# Fitting a minibinder to an AraC-family regulator

A phenylalanine sits on a helix of our target, an AraC-family transcriptional regulator from Bacillota, and side chains from an 88-residue minibinder gather around it. Here we follow substitutions in that binder, each set made on the working design, meaning the best one so far. Every structure and every change in binding is computed, not measured.

Target sequence: MSVKTIENMVNWIEDNIMRNPTLTEMSNYVGYSPFYCSSKFHENVGVTFKQYISKRRLSLAAIKVKDTKVRFLDIALKYGFSSQEAFTRAFVATYGCTPNQYRKRLTNIQLYMKPNVFPVPQNETLSD

Starting binder: NDEDLKELIKVFEKFMEAPDASKEEAEVLADIMTEVALRMAEKAETKEDYEKIIAIIKMLIAIYKKFGMKEDEEEAKYLLKEAEELAQ

Folding the sequences together gives this model.
């Protein structure tokens, strides 16, 4: 599977992150079977399709926690958590602090960012 | 690899027999099992390799069914079909 196809998978997920993207939808978009896409995504990205979405959604939620006054319940529901309690547990498990502590700038966290999924020579940032 | 599968089967059996297992615990176990299956898929070459992957997917389906995780169950059934085709 080409580096471009892996990049297309990641970009498609990012474009659809809030619309409940499925493995079948992504595989249809890139023109390979779901099994092959799942395997190659994990091999090249380092996490499963579901893990990627979960980690990215939590990071996007963390940005909302930091940059807005939106209630934590509303953030939790927007980013796919069943409750504020589930969101807080995931946030603490991932970042070591609560959403409230982070909003008050009492802690620093490292967000899971969209990965660079292709081998990058020193002077190349995008390739096919 | 065989040792990872044997250990996974033991954990699965204990989990399915636990009367107080939660959906959150099911999700954690399913994530671990998916990771193991995908690592096997990266190196899979033989029919026996795919049969081990099939065994893991069947356990995933059982977990999803027990906890009412319908969308995950349907996706896993589709992946099972593909893995079975690759094993032939």
């Amino acid at each position: 599977m080409s580096v471009k196809t892996i990049e297309n998978m990641v970009n498609w997920i990012e474009d659809n992150i809030m619309r409940n993207p499925t493995l079948t939808e992504m595989s249809n978009y890139v023109g390979y079977s779901p099994f092959y896409c799942s395997s190659k995504f994990h091999e090249n990205v380092g996490v499963t399709f579901k893990q990627y979405i979960s980690k990215r959604r939590l990071s996007l939620a963390a940005i909302k926690v930091k940059d807005t006054k939106v209630r934590f319940l509303d953030i939790a529901l927007k980013y796919g958590f069943s409750s504020q309690e589930a969101f807080t547990r995931a946030f603490v498990a991932t970042y070591g602090c609560t959403p409230n502590q982070y909003r008050k700038r009492l802690t620093n966290i490292q967000l899971y960012m969209k990965p660079n999924v292709f081998p990058v020579p020193q002077n190349e940032t995008l390739s096919d | 690899n065989d040792e990872d599968l044997k250990e996974l089967i033991k954990v699965f059996e204990k989990f399915m027999e636990a009367p107080d297992a939660s959906k959150e615990e099911a999700e954690v176990l399913a994530d671990i099992m998916t990771e193991v299956a995908l690592r096997m898929a990266e190196k899979a070459e033989t029919k026996e390799d795919y049969e081990k992957i099939i065994a893991i997917i069947k356990m995933l389906i059982a977990i999803y069914k027990k906890f009412g995780m319908k969308e995950d169950e349907e996706e896993a059934k589709y992946l099972l079909k593909e893995a079975e085709e690759l094993a032939q």

That phenylalanine is the target's Phe35, surrounded by binder Ala41, Ile53, Leu79, Glu82, Ala83 and Leu86. The binder's helix 2 also runs past target His42, while its helix 4 reaches target Leu23 and Lys50.

## p.Asp31Asn + p.Thr34Ser

Q: Is p.Asp31Asn + p.Thr34Ser deleterious to binding of the target?

A: Yes, it is predicted to be deleterious. On binder helix 2, Asn31 grazes target Gln51 just as aspartate does, while Ser34 gives up threonine's faint touch on target Thr48. Elsewhere, binder Tyr78 leaves target Pro34, though binder Glu24 and Tyr50 gain packing on target Arg89 and Phe35, respectively. No single cause stands out.

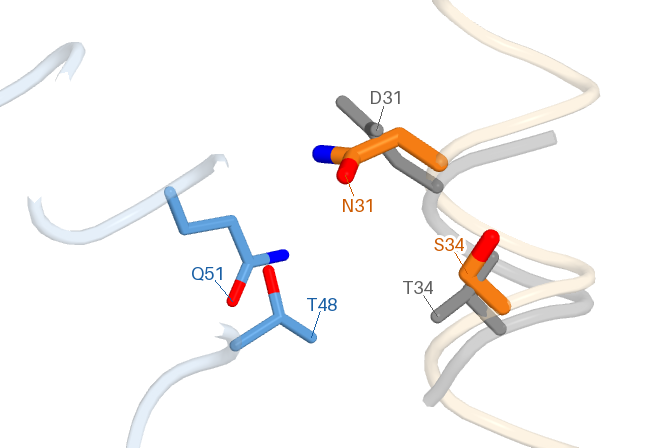
p.Asp31Asn + p.Thr34Ser near target Thr48 and Gln51, with old side chains gray, new ones orange and target residues blue. These views use one predicted model apiece and draw its polar contacts as dashes; a bond that most other predictions lack is treated as absent in the text.

## p.Glu25Asp + p.Val28Lys

Q: Is binding worse or better with p.Glu25Asp + p.Val28Lys?

A: Worse, by prediction. Neither helix 2 position keeps a lasting contact with the target before or after, so the contacts do not explain this result.

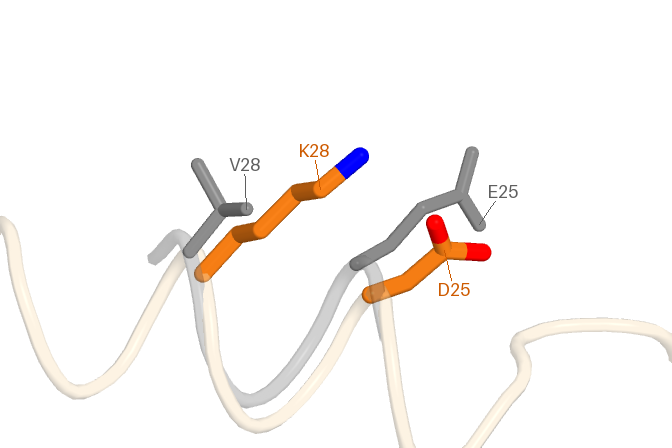
p.Glu25Asp + p.Val28Lys, with no target residue near enough to draw.

## p.Glu35Asn + p.Ala41Gln

Q: After p.Glu35Asn + p.Ala41Gln, how well does this binder bind?

A: Probably far less well, and no reliable pose is predicted. In the working design, binder Glu35 hydrogen-bonds to target His42, and binder Ala41 rests against target Phe35. Asparagine removes a charge, and glutamine may be too bulky beside the phenylalanine ring.

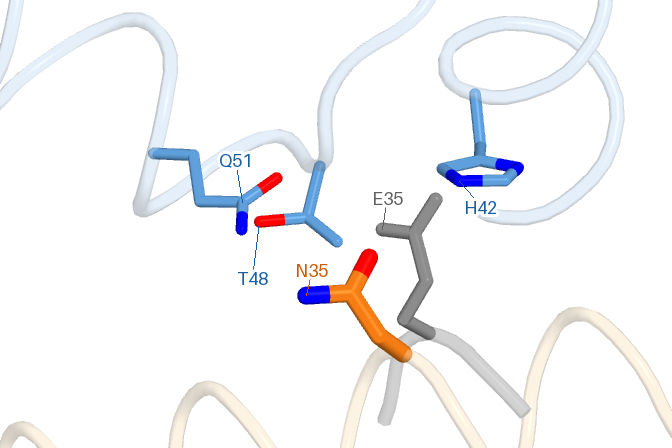
p.Glu35Asn beside target His42, Thr48 and Gln51.

## p.Glu75Asp + p.Leu79Ser

Q: In which direction does p.Glu75Asp + p.Leu79Ser push binding?

A: Sharply downward in the prediction, with the binder's placement uncertain. Both original helix 4 residues lean on target Leu23, and Leu79 also covers target Pro34 and Phe35. A small, polar serine plausibly leaves that hydrophobic patch unfilled, although this design cannot separate the substitutions.

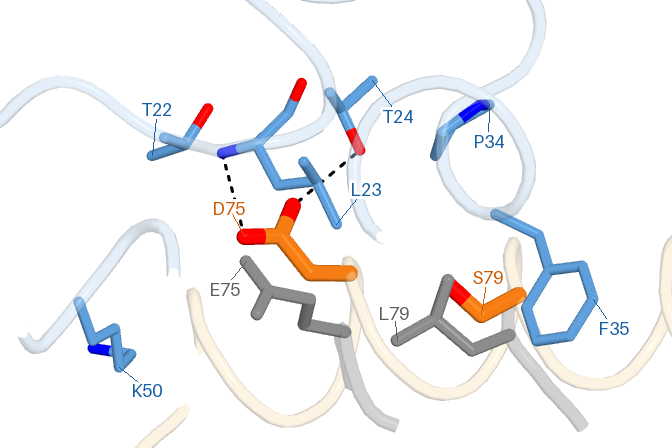
p.Glu75Asp + p.Leu79Ser near target Leu23, Thr24, Pro34 and Phe35.

## p.Leu38Gln + p.Leu79Phe

Q: What is the verdict on p.Leu38Gln + p.Leu79Phe: tighter, looser or the same binding?

A: Much looser, as modelled, with no settled pose. Leu38 on binder helix 2 normally lies against target Ser38, His42 and Thr48. Glutamine makes that packing surface polar, while a rigid phenylalanine at binder position 79 may not fit where leucine does.

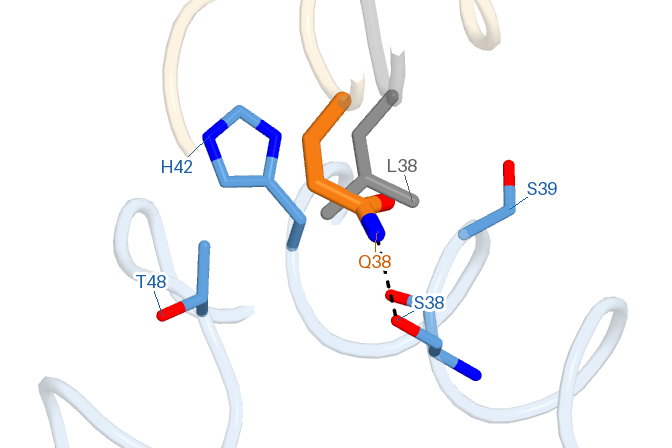
p.Leu38Gln among target Ser38, Ser39, His42 and Thr48.

## p.Glu82Lys + p.Leu86Val

Q: Is the interaction likely to be reinforced by p.Glu82Lys + p.Leu86Val?

A: No, it is predicted to be badly undermined, without a dependable pose. On helix 4, Glu82 hydrogen-bonds to target Ser33 and the backbone of target Phe35, a residue that binder Leu86 also touches. Lysine's side chain cannot accept hydrogen bonds, and valine may fall short of the ring.

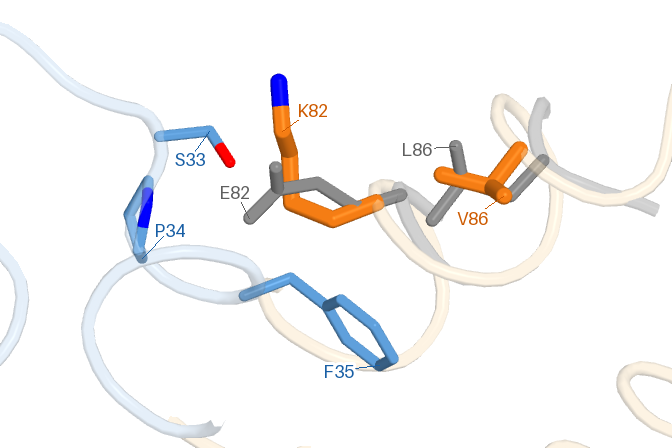
p.Glu82Lys + p.Leu86Val laid onto the earlier pose, by target Ser33, Pro34 and Phe35.

## p.Glu35Pro + p.Glu42Ala

Q: Is p.Glu35Pro + p.Glu42Ala deleterious to binding?

A: Yes, severely so in the prediction, which cannot place the binder reliably. Both binder glutamates hydrogen-bond to target His42, and Glu42 also bonds to the backbone of target Glu43. Neither new side chain can do this, and proline may also distort helix 2.

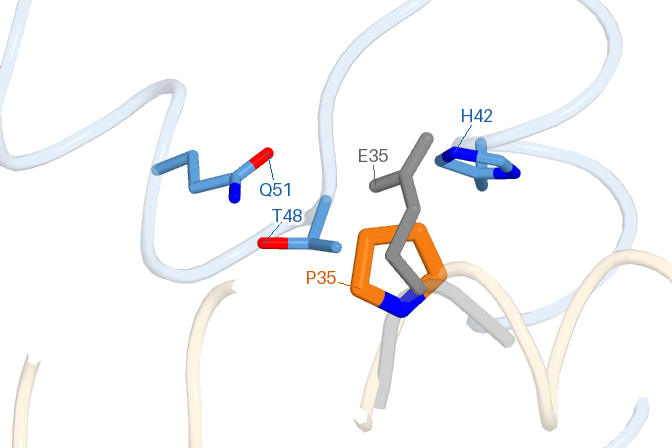
p.Glu35Pro near target His42, Thr48 and Gln51.

## p.Glu35Asp + p.Leu38Gly

Q: Is binding worse or better with p.Glu35Asp + p.Leu38Gly?

A: Far worse, as computed, and the pose is unresolved. Binder Glu35 and Leu38 both press against target His42. Aspartate keeps the acid group, but glycine removes the leucine side chain entirely and tends to loosen helices, making it the likelier culprit.

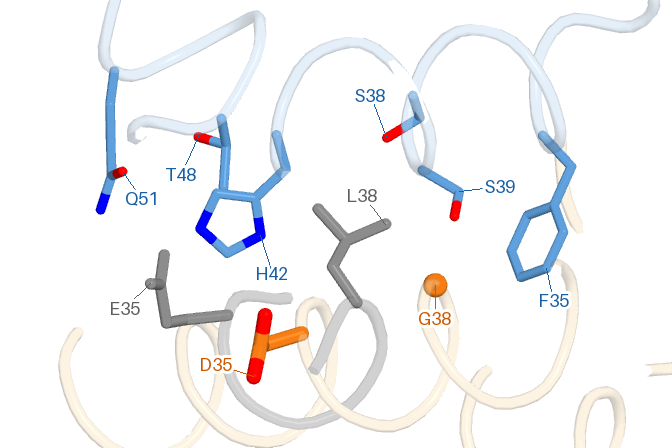
p.Glu35Asp + p.Leu38Gly near target Ser38, Ser39, His42 and Thr48.

## p.Asp72Pro + p.Ala83Thr

Q: After p.Asp72Pro + p.Ala83Thr, how well does this binder bind?

A: Probably much less well; no trustworthy complex is predicted. Proline removes the charge behind binder Asp72's salt bridge to target Lys50 and may strain helix 4. Threonine adds a branch where binder Ala83 meets target Phe35, perhaps crowding it.

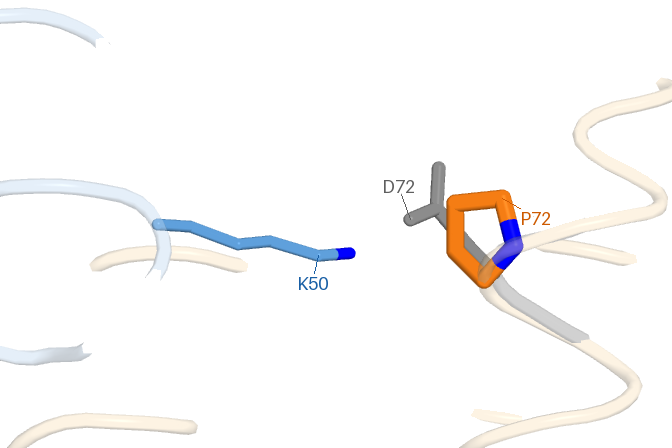
p.Asp72Pro laid onto the earlier pose, beside target Lys50.

## p.Glu35Ile + p.Leu79Tyr

Q: In which direction does p.Glu35Ile + p.Leu79Tyr push binding?

A: Steeply downward, by prediction, leaving the pose in doubt. Isoleucine cannot replace binder Glu35's hydrogen bond to target His42. Tyrosine, like serine and phenylalanine before it, may match the target's Leu23, Pro34 and Phe35 patch less well than leucine.

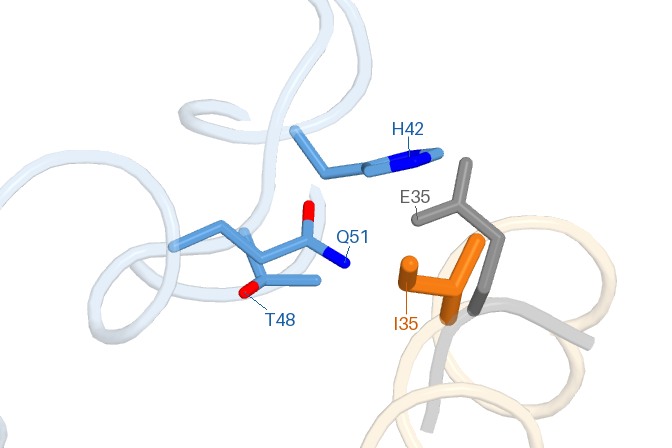
p.Glu35Ile laid onto the earlier pose, near target His42, Thr48 and Gln51.

## p.Leu38Glu + p.Glu42Asp

Q: Tighter, looser or the same with p.Leu38Glu + p.Glu42Asp?

A: Much looser is the prediction, with no clear docking position. Glutamate puts a charge where binder Leu38 nestles against target Ser38, His42 and Thr48, and burying it is probably costly. The shorter binder Asp42 may also struggle to reach target His42.

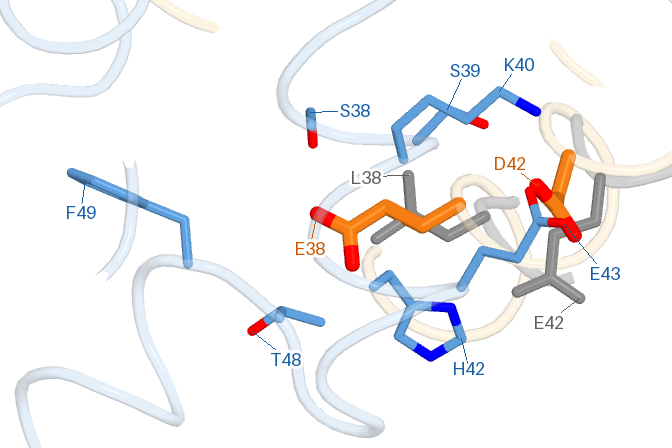
p.Leu38Glu + p.Glu42Asp laid onto the earlier pose, near target Ser38, His42, Glu43 and Thr48.

## p.Glu75Asp + p.Tyr78Lys

Q: Is the interaction likely to be reinforced by p.Glu75Asp + p.Tyr78Lys?

A: Yes, it is predicted to be reinforced, and this becomes the working design. On helix 4, Asp75 keeps glutamate's contact with target Leu23 and adds hydrogen bonds to the backbone of target Leu23 and Thr24, plus the Thr24 side chain. The shorter acid seems to hold its carboxylate at a suitable distance.

Binder position 78 shifts from target Pro34 to Thr24, and binder Glu71 settles against target Thr22, while binder Glu42 loses its hydrogen bond and packing with target Glu43. Neither substitution earns sole credit, but the result suggests that serine was the problem in p.Glu75Asp + p.Leu79Ser.

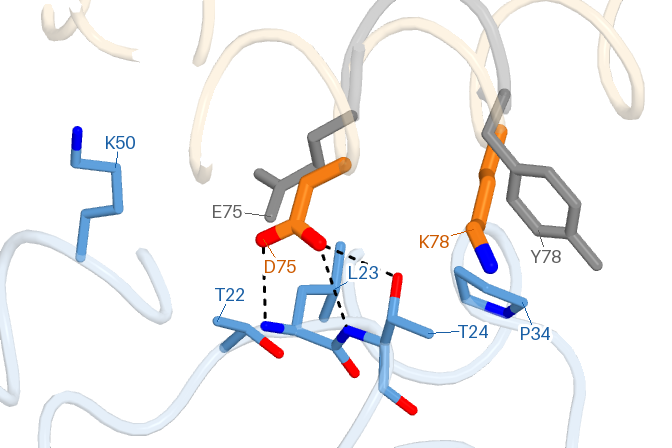
p.Glu75Asp + p.Tyr78Lys near target Thr22, Leu23, Thr24 and Pro34.

## p.Glu71Asp + p.Asp75Ser

Q: Is p.Glu71Asp + p.Asp75Ser deleterious to binding?

A: Yes, strongly deleterious in the model. Binder Ser75 merely brushes target Thr24, losing aspartate's hydrogen bonds, and binder Lys78 no longer rests on that threonine. Binder Asp71 trades packing on target Thr22 for a hydrogen bond to target Asn20, apparently too little compensation.

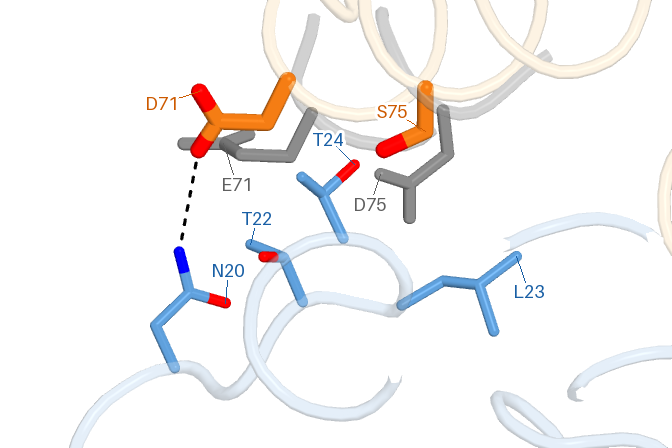
p.Glu71Asp + p.Asp75Ser beside target Asn20, Thr22, Leu23 and Thr24.

## p.Glu35Phe + p.Asp72Ser

Q: Is binding worse or better with p.Glu35Phe + p.Asp72Ser?

A: Far worse, by prediction, and no convincing pose emerges. Phenylalanine on helix 2 cannot supply glutamate's hydrogen bond to target His42, and serine on helix 4 cannot form a salt bridge with target Lys50. Both helices probably lose a polar anchor.

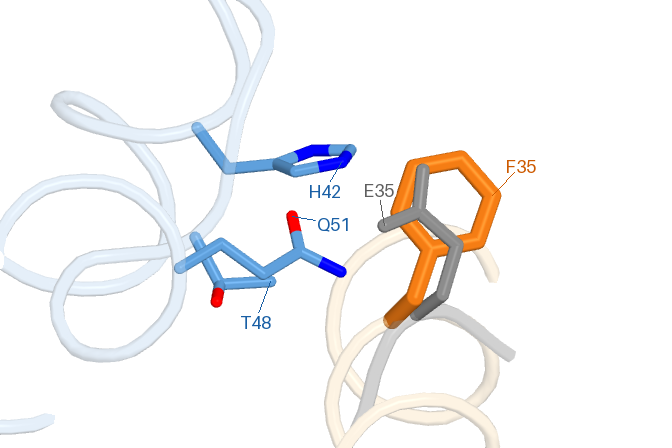
The binder's p.Glu35Phe laid onto the earlier pose, near target His42, Thr48 and Gln51.

## p.Glu24Tyr + p.Asp31Tyr

Q: After p.Glu24Tyr + p.Asp31Tyr, how well does this binder bind?

A: Probably far less well, and in a different predicted pose. Binder Glu24's salt bridge to target Arg89 disappears, as does binder Asp31's light touch on target Gln51. Neither tyrosine finds a steady partner, suggesting that this stretch of helix 2 benefits more from charge than bulk.

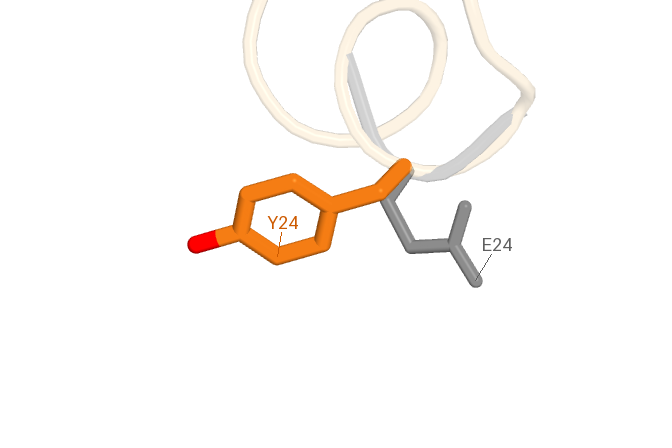
p.Glu24Tyr, with the old binder laid onto the new pose and no target residue close enough to draw.

## p.Ile53Phe + p.Glu71His

Q: In which direction does p.Ile53Phe + p.Glu71His push binding?

A: A long way downward, as computed. Phe53 on binder helix 3 still meets target Phe35, and His71 on helix 4 still meets target Thr22. Binder Glu42 even regains its contacts with target Glu43, so the contacts leave this drop unexplained.

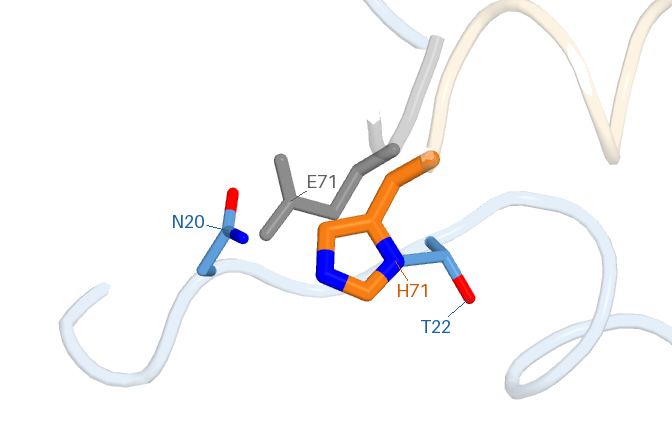
p.Glu71His beside target Asn20 and Thr22.

## p.Leu38Gln + p.Glu42Leu

Q: What is the verdict on p.Leu38Gln + p.Glu42Leu: tighter, looser or the same?

A: Much looser in the prediction, with an uncertain pose. Leucine at binder position 42 removes a negative charge close to target Glu43, which might seem helpful. Any relief is perhaps outweighed by replacing binder Leu38, which lies across target Ser38, Ser39, His42 and Thr48, with polar glutamine.

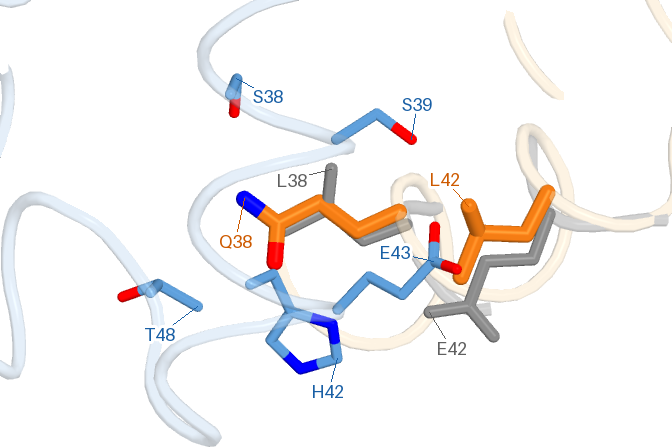
p.Leu38Gln + p.Glu42Leu laid onto the earlier pose, near target Ser38, Ser39, His42 and Glu43.

## p.Asp72Ser + p.Glu82Asp

Q: Is the interaction likely to be reinforced by p.Asp72Ser + p.Glu82Asp?

A: No, it is expected to be greatly undermined, and the binder finds no definite position. Serine again forfeits the salt bridge to target Lys50. Binder Asp82 keeps its charge but may be too short to reach target Ser33 and the Phe35 backbone.

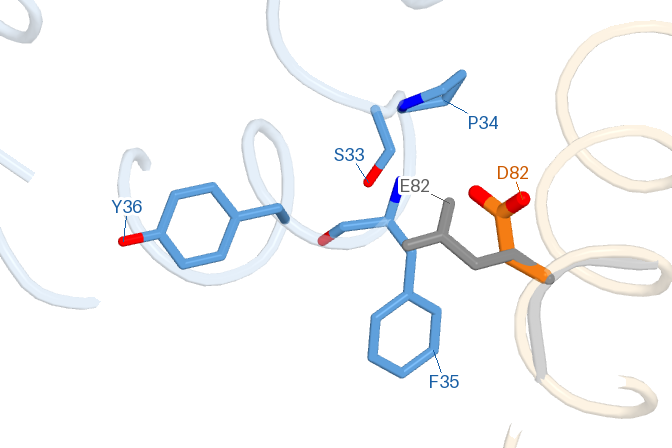
p.Glu82Asp laid onto the earlier pose, by target Ser33, Pro34, Phe35 and Tyr36.

## p.Glu27Asp + p.Glu35Asp

Q: Is p.Glu27Asp + p.Glu35Asp deleterious to binding?

A: No, it is predicted to be advantageous, and both substitutions join the working design. On helix 2, Asp27 just reaches target Lys50, whereas glutamate has no steady partner. Binder Asp35 keeps the hydrogen bond to target His42 without glutamate's packing.

Elsewhere, binder Lys78 gains a hydrogen bond to target Thr24 and binder Glu42 rests against target Glu43, while binder Leu38 leaves target Thr48. The shorter acids may let the interface settle differently, though their contributions cannot be separated.

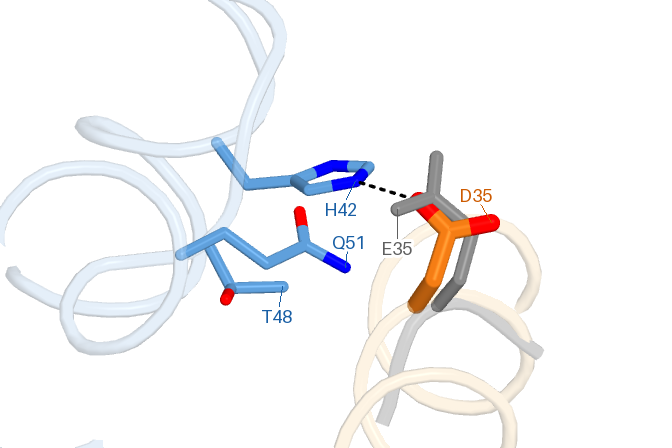
p.Glu35Asp beside target His42, Thr48 and Gln51.

## The final design

The best design carries p.Glu27Asp + p.Glu35Asp + p.Glu75Asp + p.Tyr78Lys and is predicted to bind far better than the starting binder.

Final sequence: NDEDLKELIKVFEKFMEAPDASKEEADVLADIMTDVALRMAEKAETKEDYEKIIAIIKMLIAIYKKFGMKEDEEDAKKLLKEAEELAQ

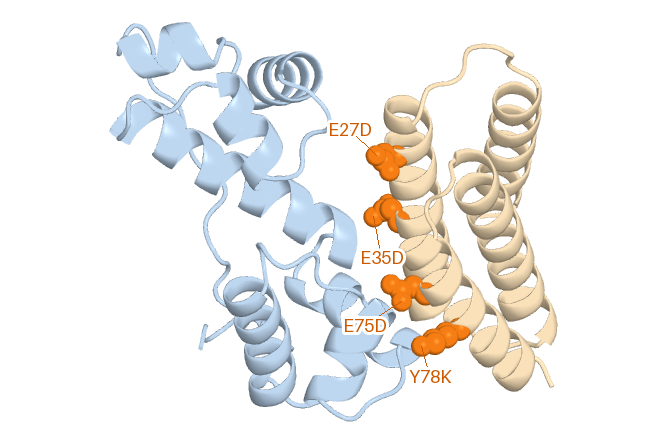
The whole final complex, with the target pale blue, the binder pale orange and side chains that differ from the start as orange spheres.

## What this target wants from a binder

Because the substitutions come in pairs, lessons about single positions are inferences. The predictions favor a snug hydrophobic center: binder Leu79 on target Leu23, Pro34 and Phe35, binder Ala41 and Leu86 beside that same phenylalanine, and binder Leu38 across target Ser38, Ser39 and His42.

Around it, they favor acids of suitable length. A short aspartate suits binder position 75, facing the backbone of target Leu23 and Thr24, with binder Lys78 alongside. Aspartate also serves at binder position 35, facing target His42, while the longer glutamate appears preferable at position 82, facing target Ser33 and Phe35. Binder Glu24 and Asp72 supply salt bridges to target Arg89 and Lys50, respectively.

The predictions disfavor designs that put polar residues or glycine at binder position 38, serine or aromatic rings at position 79, or proline in the contacting helices, along with those that strip the charge from these anchoring acids.